The starting design was a nanobody of 113 residues, set against the strands and a neighboring helical segment of a BolA family transcriptional regulator. All structures and binding changes described here are a computational model's predictions, not observations.

Target sequence (possibly one domain of the protein): MNADTIRELIQSGLPGADVRVLGDDGAHFEAVVIAPQFTGRSLVQRHQQVYACLGERMRAEIHALQLRTLSPEEVHKPS

Starting nanobody: DVQLQASGGGSVQAGGSLRLSCVASQNVFRNALSGWYRQVPGSQRERVALIFGDNTYYAGSVEGRFTISRDNAKNSIYLQMNNLKPEDSAVYYCRALTMNDYWGQGTQVTVSS

Co-folded model of the target and the binder:
Amino acid sequence: MNADTIRELIQSGLPGADVRVLGDDGAHFEAVVIAPQFTGRSLVQRHQQVYACLGERMRAEIHALQLRTLSPEEVHKPS
Amino acid sequence: DVQLQASGGGSVQAGGSLRLSCVASQNVFRNALSGWYRQVPGSQRERVALIFGDNTYYAGSVEGRFTISRDNAKNSIYLQMNNLKPEDSAVYYCRALTMNDYWGQGTQVTVSS
């Protein structure tokens, strides 16, 4: 599992999202995800949406995925 | 750890231009929500311009006058500020947001009429 594969899975599962992923060791990853689907959702709901994009790979191949999740509205707002 | 160093501020007359630079000690900007904020004493920091991947975002008050850019090879982001106005005077801070929240120390911009 590499960062580009994770980025592609998240982008495929959240159409319109902008995604960047770091992870050099193939097992521990950090992702920043900006997605319109996150509007009005809690952090837990957003993380669950991201995990759903990864499905079985989350359970089998990824030991840690740290997430920063933002809606487009949160990117544009001052503060 | 990542350190951000902001530079390029100074004093200019209204209508002038400045270019701010922010250099990171590591290549953090490739994968960060990155950009520039500004603060006038007594006020909250306000978002000026952001870059994430291929997308840029601007505060309405600066759109059309300011341009953010990123050079991953130099571990840097830039803010080109044209047609400066006295209300643009502030301390400008660069930021890189990943799992960690990195801020530069700021650079003062002063625009006189």

Numbering runs sequentially along each chain, not by an antibody scheme. In CDR2, the binder's Phe52 lay across the target's strands and Asn55 hydrogen-bonded to the target's Asp18. Its CDR1 residue Asn31 rested on the target's Arg20 and Leu22, while CDR3 residues Leu97, Thr98 and Met99 gathered around the target's Arg68. The binder's Leu33, Arg47, Leu50 and Tyr57 met the target's Val75 to Lys77 stretch. Every mutation below is in the binder.

## Round 1

Leucine 97, which packed against the target's Arg68, was changed to glutamate. The calculation disfavored the variant. It had no reliable pose, and a possible charge pair with arginine apparently could not replace leucine's nonpolar packing.

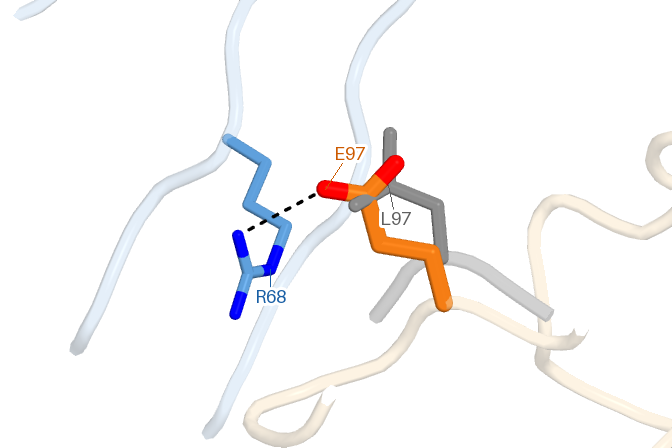
Leucine 97 to glutamate beside the target's Arg68, with the old side chain gray, the new one orange and target residues blue. Dashes in these pictures mark polar contacts in a single prediction; the text counts only contacts that most of the models share.

## Round 2

This round changed leucine 50 to methionine and phenylalanine 52 to methionine. Leu50 had touched the target's Val75, and Phe52 had covered its Asp18, Val19, Arg20, Val32 and Ile34. The pair was inferior by the score and could not be placed with confidence. Flexible methionine may be a poor substitute for a flat ring, though either mutation could be responsible.

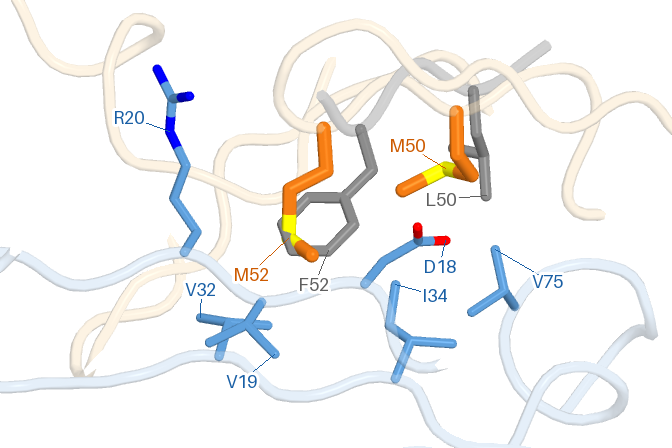
Leucine 50 and phenylalanine 52 to methionine, with the target's Asp18 to Arg20, Val32, Ile34 and Val75.

## Round 3

The same positions, facing the target's Val75 and its strands, went from leucine 50 to asparagine and phenylalanine 52 to tryptophan. This combination was disfavored by the calculation, and its placement was uncertain. A polar amide beside valine or an oversized ring could each have hurt.

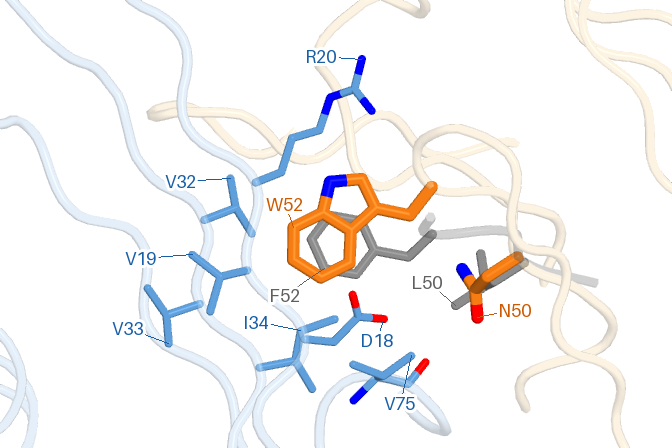
Leucine 50 to asparagine and phenylalanine 52 to tryptophan, with the target's Asp18 to Arg20, Val32 to Ile34 and Val75.

## Round 4

Phenylalanine 52 to tryptophan, over the target's strands, was paired with methionine 99 to asparagine. Met99 had packed on the target's Glu30, Gln66, Leu67 and Arg68, with a backbone hydrogen bond to Arg68. By the score, the result was far inferior. No dependable pose emerged, perhaps because two broad contacts were disturbed together.

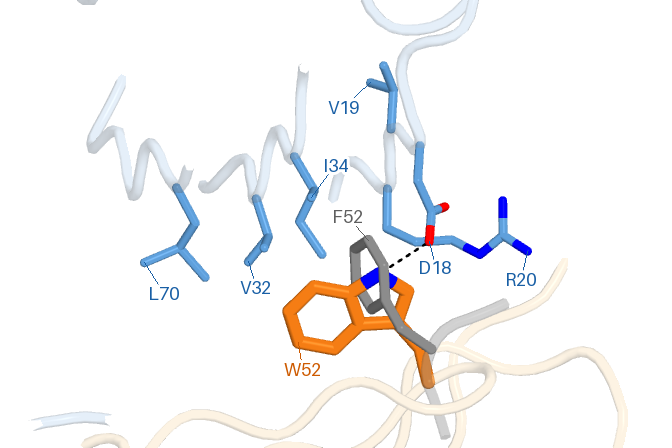
Phenylalanine 52 to tryptophan near the target's Asp18 to Arg20, Val32, Ile34 and Leu70.

## Round 5

Glycine 53 to isoleucine came with asparagine 55 to glutamine. Gly53 had grazed the target's Arg20, and Asn55 had hydrogen-bonded to its Asp18. The calculation disfavored them and left the binding mode unresolved. Isoleucine might strain the loop, and the longer amide might overshoot Asp18.

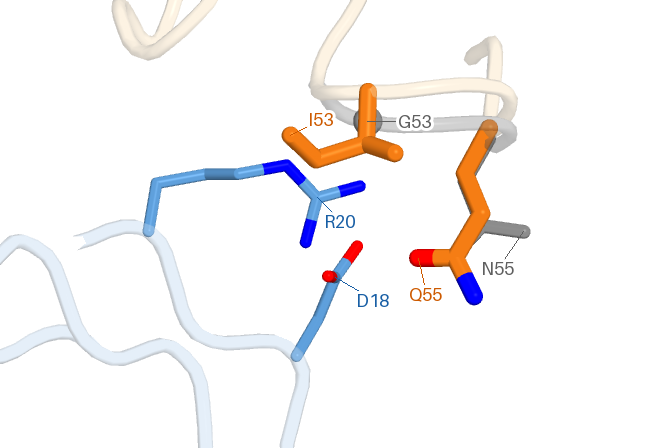
Glycine 53 to isoleucine and asparagine 55 to glutamine, overlaid on the earlier pose, by the target's Asp18 and Arg20.

## Round 6

In CDR1, the mutations were arginine 30 to asparagine and leucine 33 to phenylalanine. Arg30 had brushed the target's Arg20, while Leu33 sat against its Val75. The variant proved inferior by the score. Crowding by the new ring is conceivable, but without a trustworthy pose the cause stayed open.

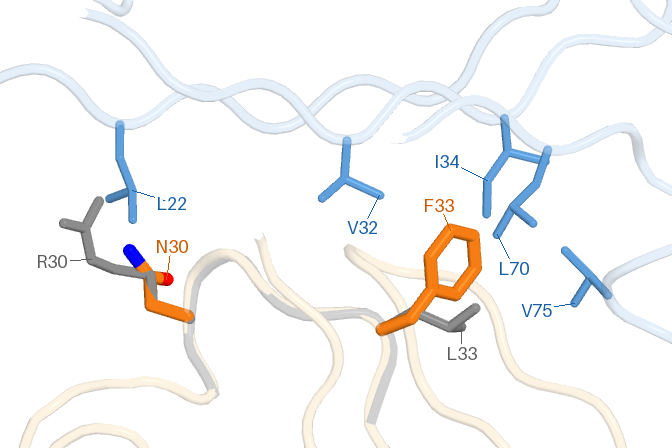
Arginine 30 to asparagine and leucine 33 to phenylalanine, overlaid on the earlier pose, near the target's Leu22, Val32, Ile34, Leu70 and Val75.

## Round 7

Aspartate 54, in faint contact with the target's Arg20, became serine, and tyrosine 57, resting on its His76, became phenylalanine. These mutations were disfavored by the calculation. The variant had no clear placement, and the earlier contacts did not reveal whether the lost charge or hydroxyl mattered.

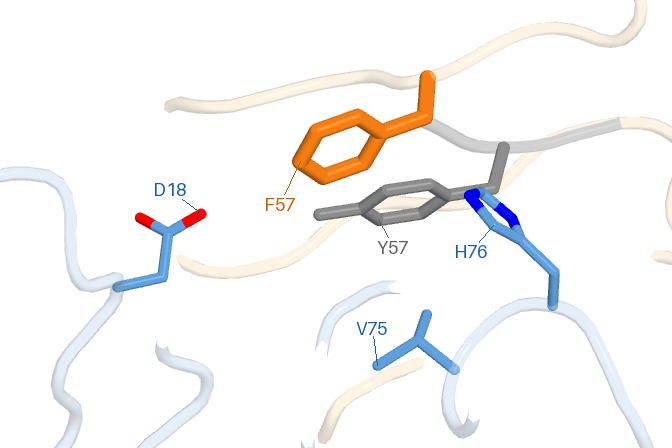
Tyrosine 57 to phenylalanine, with the target's Asp18, Val75 and His76.

## Round 8

Aspartate 101, a CDR3 residue with no consistent target contact, was changed to threonine. The calculation favored this mutation, and the variant became the best design so far. Thr101 only skimmed the target's Arg68. Elsewhere, the binder's Tyr37 packed on the target's Lys77 and hydrogen-bonded to its backbone, and the binder's Arg95 bonded to the backbone of the target's Pro78. The benefit was probably indirect, perhaps through a change in how CDR3 sat.

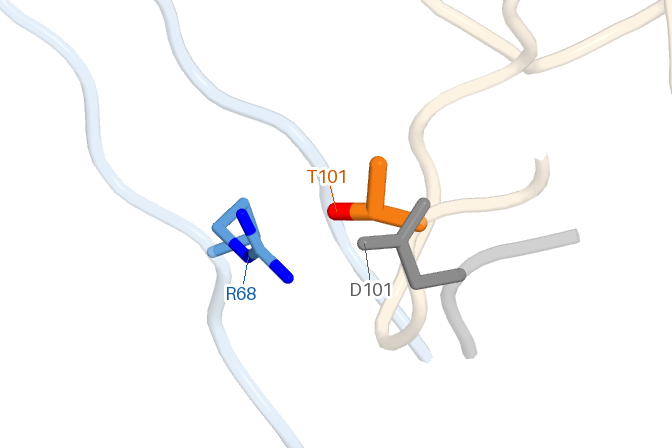
Aspartate 101 to threonine near the target's Arg68.

## Round 9

On the Thr101 design, asparagine 31 to tryptophan was combined with phenylalanine 52 to aspartate. Asn31 had touched the target's Leu22, and Phe52 its Asp18 to Arg20, Val32 and Ile34. The calculation strongly disfavored the pair and found no convincing pose. A carboxylate plausibly suits neither those nonpolar residues nor Asp18, although the tryptophan may have contributed.

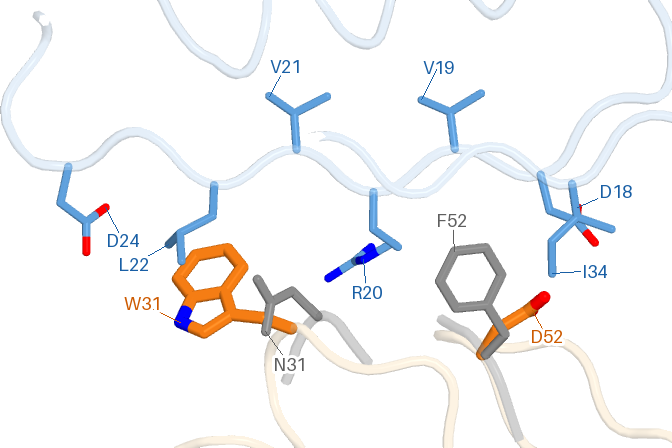
Asparagine 31 to tryptophan and phenylalanine 52 to aspartate, overlaid on the earlier pose, with the target's Asp18 to Leu22, Asp24 and Ile34.

## Round 10

Leucine 97, still against the target's Arg68, was changed to valine. The variant was far inferior by the score and lacked a dependable pose. Taken with the glutamate result, this suggests that the position needs leucine's reach and shape as well as its nonpolar character.

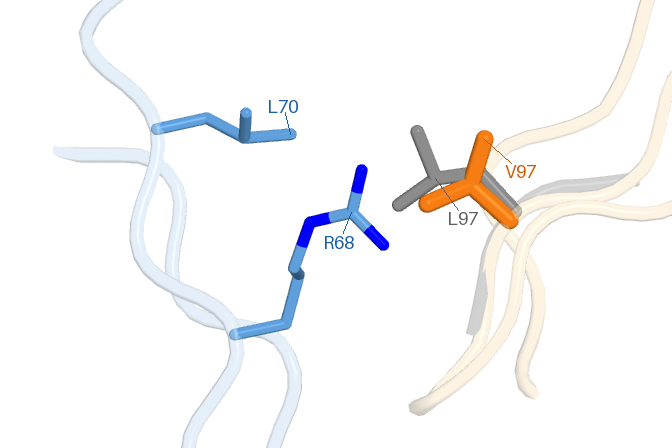
Leucine 97 to valine beside the target's Arg68 and Leu70.

## Round 11

Phenylalanine 52 to isoleucine was tried alone, over the target's Asp18 to Arg20, Val32 and Ile34. It was heavily disfavored by the calculation, with no settled placement. A branched chain probably cannot cover this patch as a phenyl ring does.

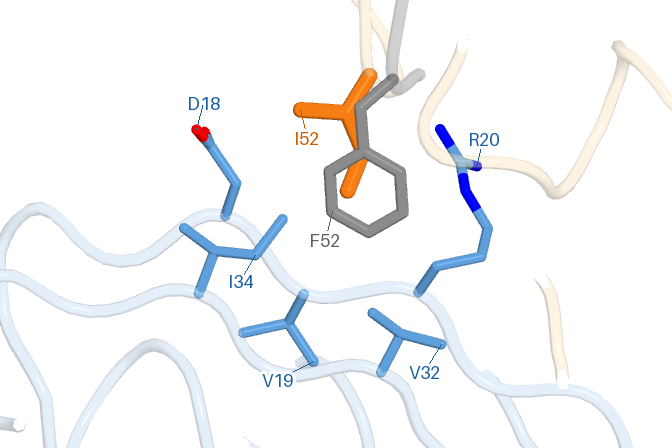
Phenylalanine 52 to isoleucine over the target's Asp18 to Arg20, Val32 and Ile34.

## Round 12

Asparagine 31 to tyrosine came with methionine 99 to isoleucine. Asn31 had rested on the target's Leu22, and Met99 on its Glu30 and Gln66 to Arg68. Superior by the score, this variant became the best design so far.

Tyr31 packed on the target's Arg20 and Leu22 and hydrogen-bonded to its Glu30. Ile99 no longer packed on Arg68, but kept the backbone bond to it and methionine's other contacts. Tyrosine's wider coverage or isoleucine's stiffer side chain could have helped, and the two were not separated.

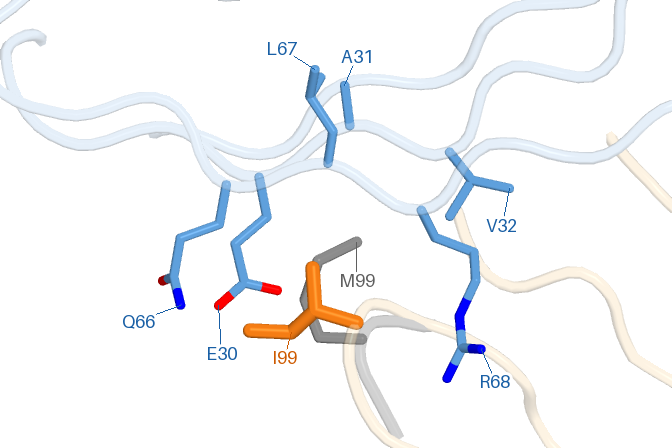
Methionine 99 to isoleucine among the target's Glu30 to Val32 and Gln66 to Arg68.

## Round 13

With Tyr31 and Ile99 carried forward, the next mutations were tyrosine 57 to isoleucine and threonine 98 to glutamine. Tyr57 now lay on the target's Val75, and the Thr98 backbone bonded to its Arg68. The score showed the variant to be much inferior. Its pose was uncertain, and the loss could have arisen in either loop.

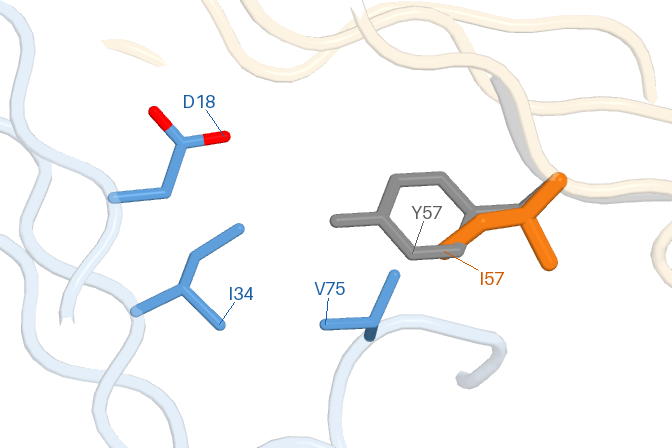
Tyrosine 57 to isoleucine, overlaid on the earlier pose, near the target's Asp18, Ile34 and Val75.

## Round 14

This round changed arginine 95 to tyrosine and threonine 98 to histidine. Arg95 had been hydrogen-bonding to the backbone of the target's Lys77, and the Thr98 backbone to its Arg68. The calculation favored the pair, making this the best design so far.

His98 kept the backbone bond and added packing on the target's Glu30 and Val32, while Tyr95 made no lasting contact. The binder's Tyr31 gained the target's Val21 but lost its bond to Glu30. Also gone were a salt bridge from the binder's Arg30 to the target's Asp24 and a hydrogen bond from the binder's Thr101 to Arg68. Added packing may have outweighed these polar losses, but neither mutation was tested alone.

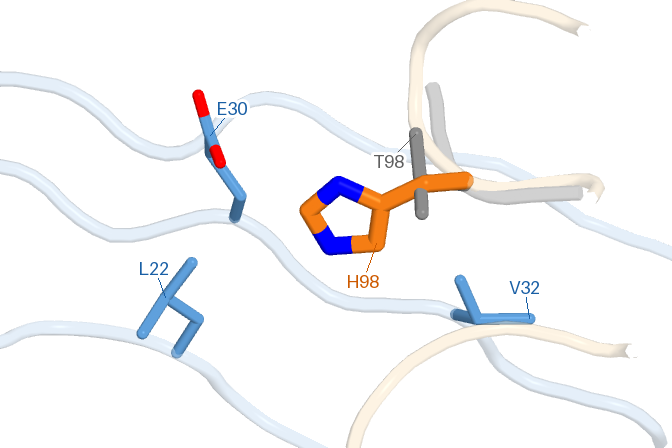
Threonine 98 to histidine, with the target's Leu22, Glu30 and Val32.

## Round 15

On the design carrying Tyr95 and His98, tyrosine 31 to phenylalanine accompanied isoleucine 99 to alanine. Tyr31 had covered the target's Val21 and Leu22, and Ile99 its Glu30, Gln66 and Leu67. The variant was far inferior by the score and could not be reliably placed. Alanine likely left a gap, though the missing hydroxyl may also have mattered.

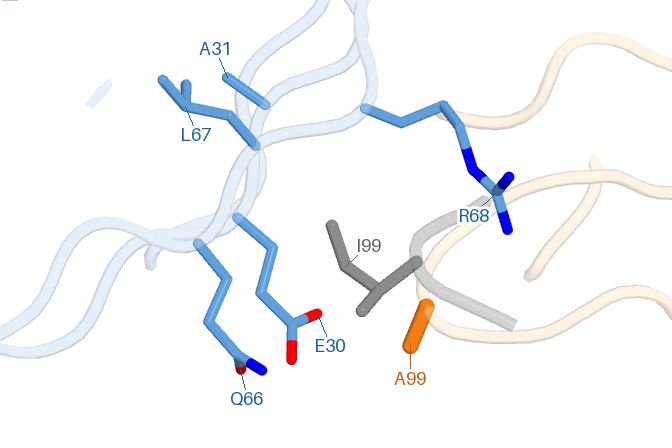
Isoleucine 99 to alanine, overlaid on the earlier pose, by the target's Glu30, Ala31 and Gln66 to Arg68.

## Round 16

Leucine 50, by now only grazing the target's Val75, was changed to tyrosine. The calculation disfavored it by a wide margin. Tyr50 packed on the target's Val75 and His76 and hydrogen-bonded to His76, and the binder's Thr101 regained its bond to the target's Arg68. However, the binder's Tyr57 lost Val75, and its Leu97 lost the target's Arg68 and Leu70. The bulky ring seems to have made its contacts at the expense of more valuable ones.

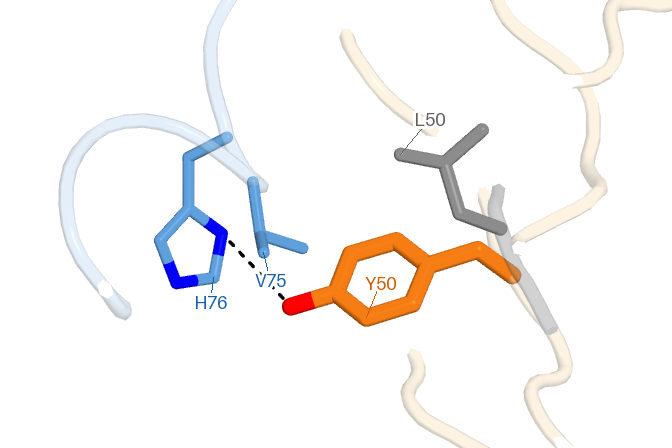
Leucine 50 to tyrosine against the target's Val75 and His76.

## Round 17

Tyrosine 31 to valine was paired with histidine 98 to phenylalanine. Tyr31 had lain on the target's Val21 and Leu22, and His98 on its Glu30 and Val32, with a backbone bond to Arg68. By the score, this design was greatly inferior. Val31 reached only the target's Arg20. Phe98 added Leu22 to histidine's packing partners but lost the backbone bond. Either that loss or the smaller residue at 31 could explain the drop.

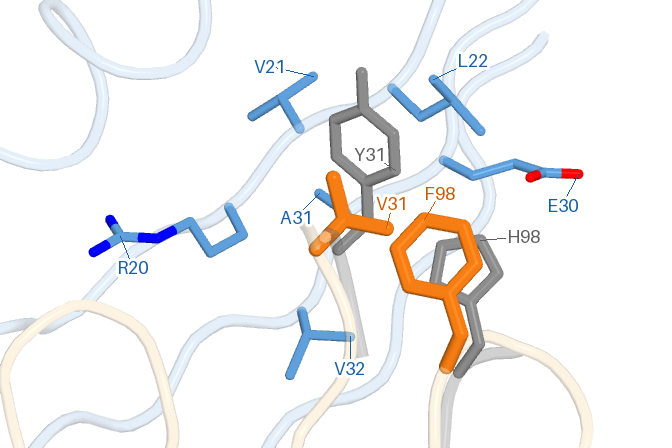
Tyrosine 31 to valine and histidine 98 to phenylalanine, with the target's Arg20 to Leu22 and Glu30 to Val32.

## Round 18

Asparagine 100, in marginal contact with the target's Arg68, was changed to arginine. The score was essentially unchanged, and the mutation was not kept. Arg100 also just brushed Arg68, suggesting that this side chain contributes little to the interface.

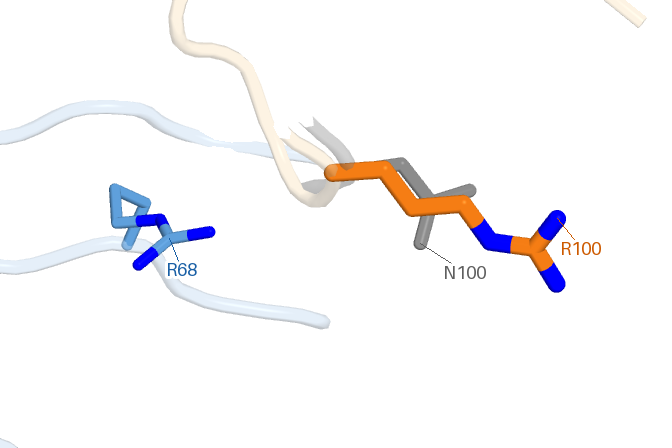
Asparagine 100 to arginine near the target's Arg68.

## Round 19

Leucine 50 to threonine came with isoleucine 99 to glutamate. Leu50 had lightly touched the target's Val75, while Ile99 packed on its Glu30, Gln66 and Leu67. The pair was sharply disfavored by the calculation and gave no credible pose. A negative charge beside Glu30 is a plausible cause, though threonine may share the blame.

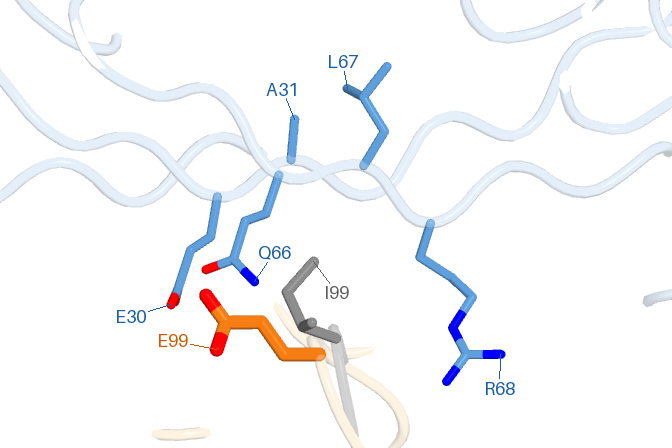
Isoleucine 99 to glutamate, overlaid on the earlier pose, by the target's Glu30, Ala31 and Gln66 to Arg68.

## The best design and what the target wants

The round 14 design was the best overall, carrying Tyr31, Tyr95, His98, Ile99 and Thr101. It was far superior to the start by the score, and its interface was predicted with moderate confidence.

Final nanobody: DVQLQASGGGSVQAGGSLRLSCVASQNVFRYALSGWYRQVPGSQRERVALIFGDNTYYAGSVEGRFTISRDNAKNSIYLQMNNLKPEDSAVYYCYALHINTYWGQGTQVTVSS

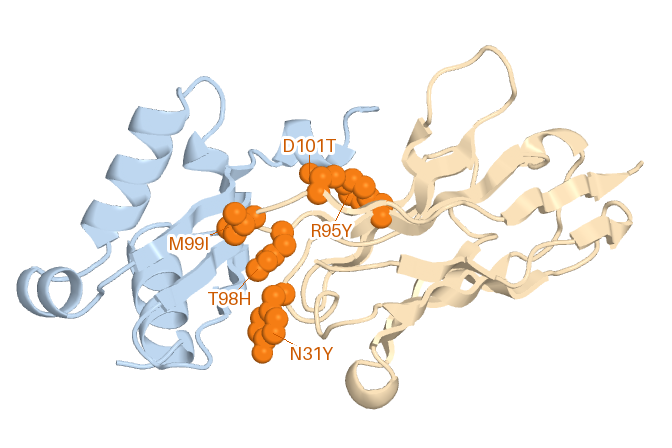
The whole final complex, with the target pale blue, the binder pale orange and side chains that differ from the start as orange spheres.

The predictions favor broad, well-fitted packing on the target's strands. The clearest needs are the binder's Phe52, over the target's Asp18 to Arg20, Val32 and Ile34, and its Leu97, against Arg68 and Leu70. Paired mutations also support tyrosine at 31, over the target's Val21 and Leu22, histidine at 98, by Glu30 and Val32, and a sizable nonpolar residue such as isoleucine at 99. The backbones of 98 and 99 both hydrogen-bonded to the target's Arg68, an arrangement that seems worth preserving.

Around this core, the binder's Asn55 held the target's Asp18, and its Leu33, Arg47 and Tyr57 met Val75 and His76. The calculation preferred threonine to aspartate at 101 and was indifferent to arginine at 100. The predictions argue against replacing Phe52, shortening or charging the side chains at 97 and 99, and putting a bulky ring at 50, where new contacts came at the cost of existing ones.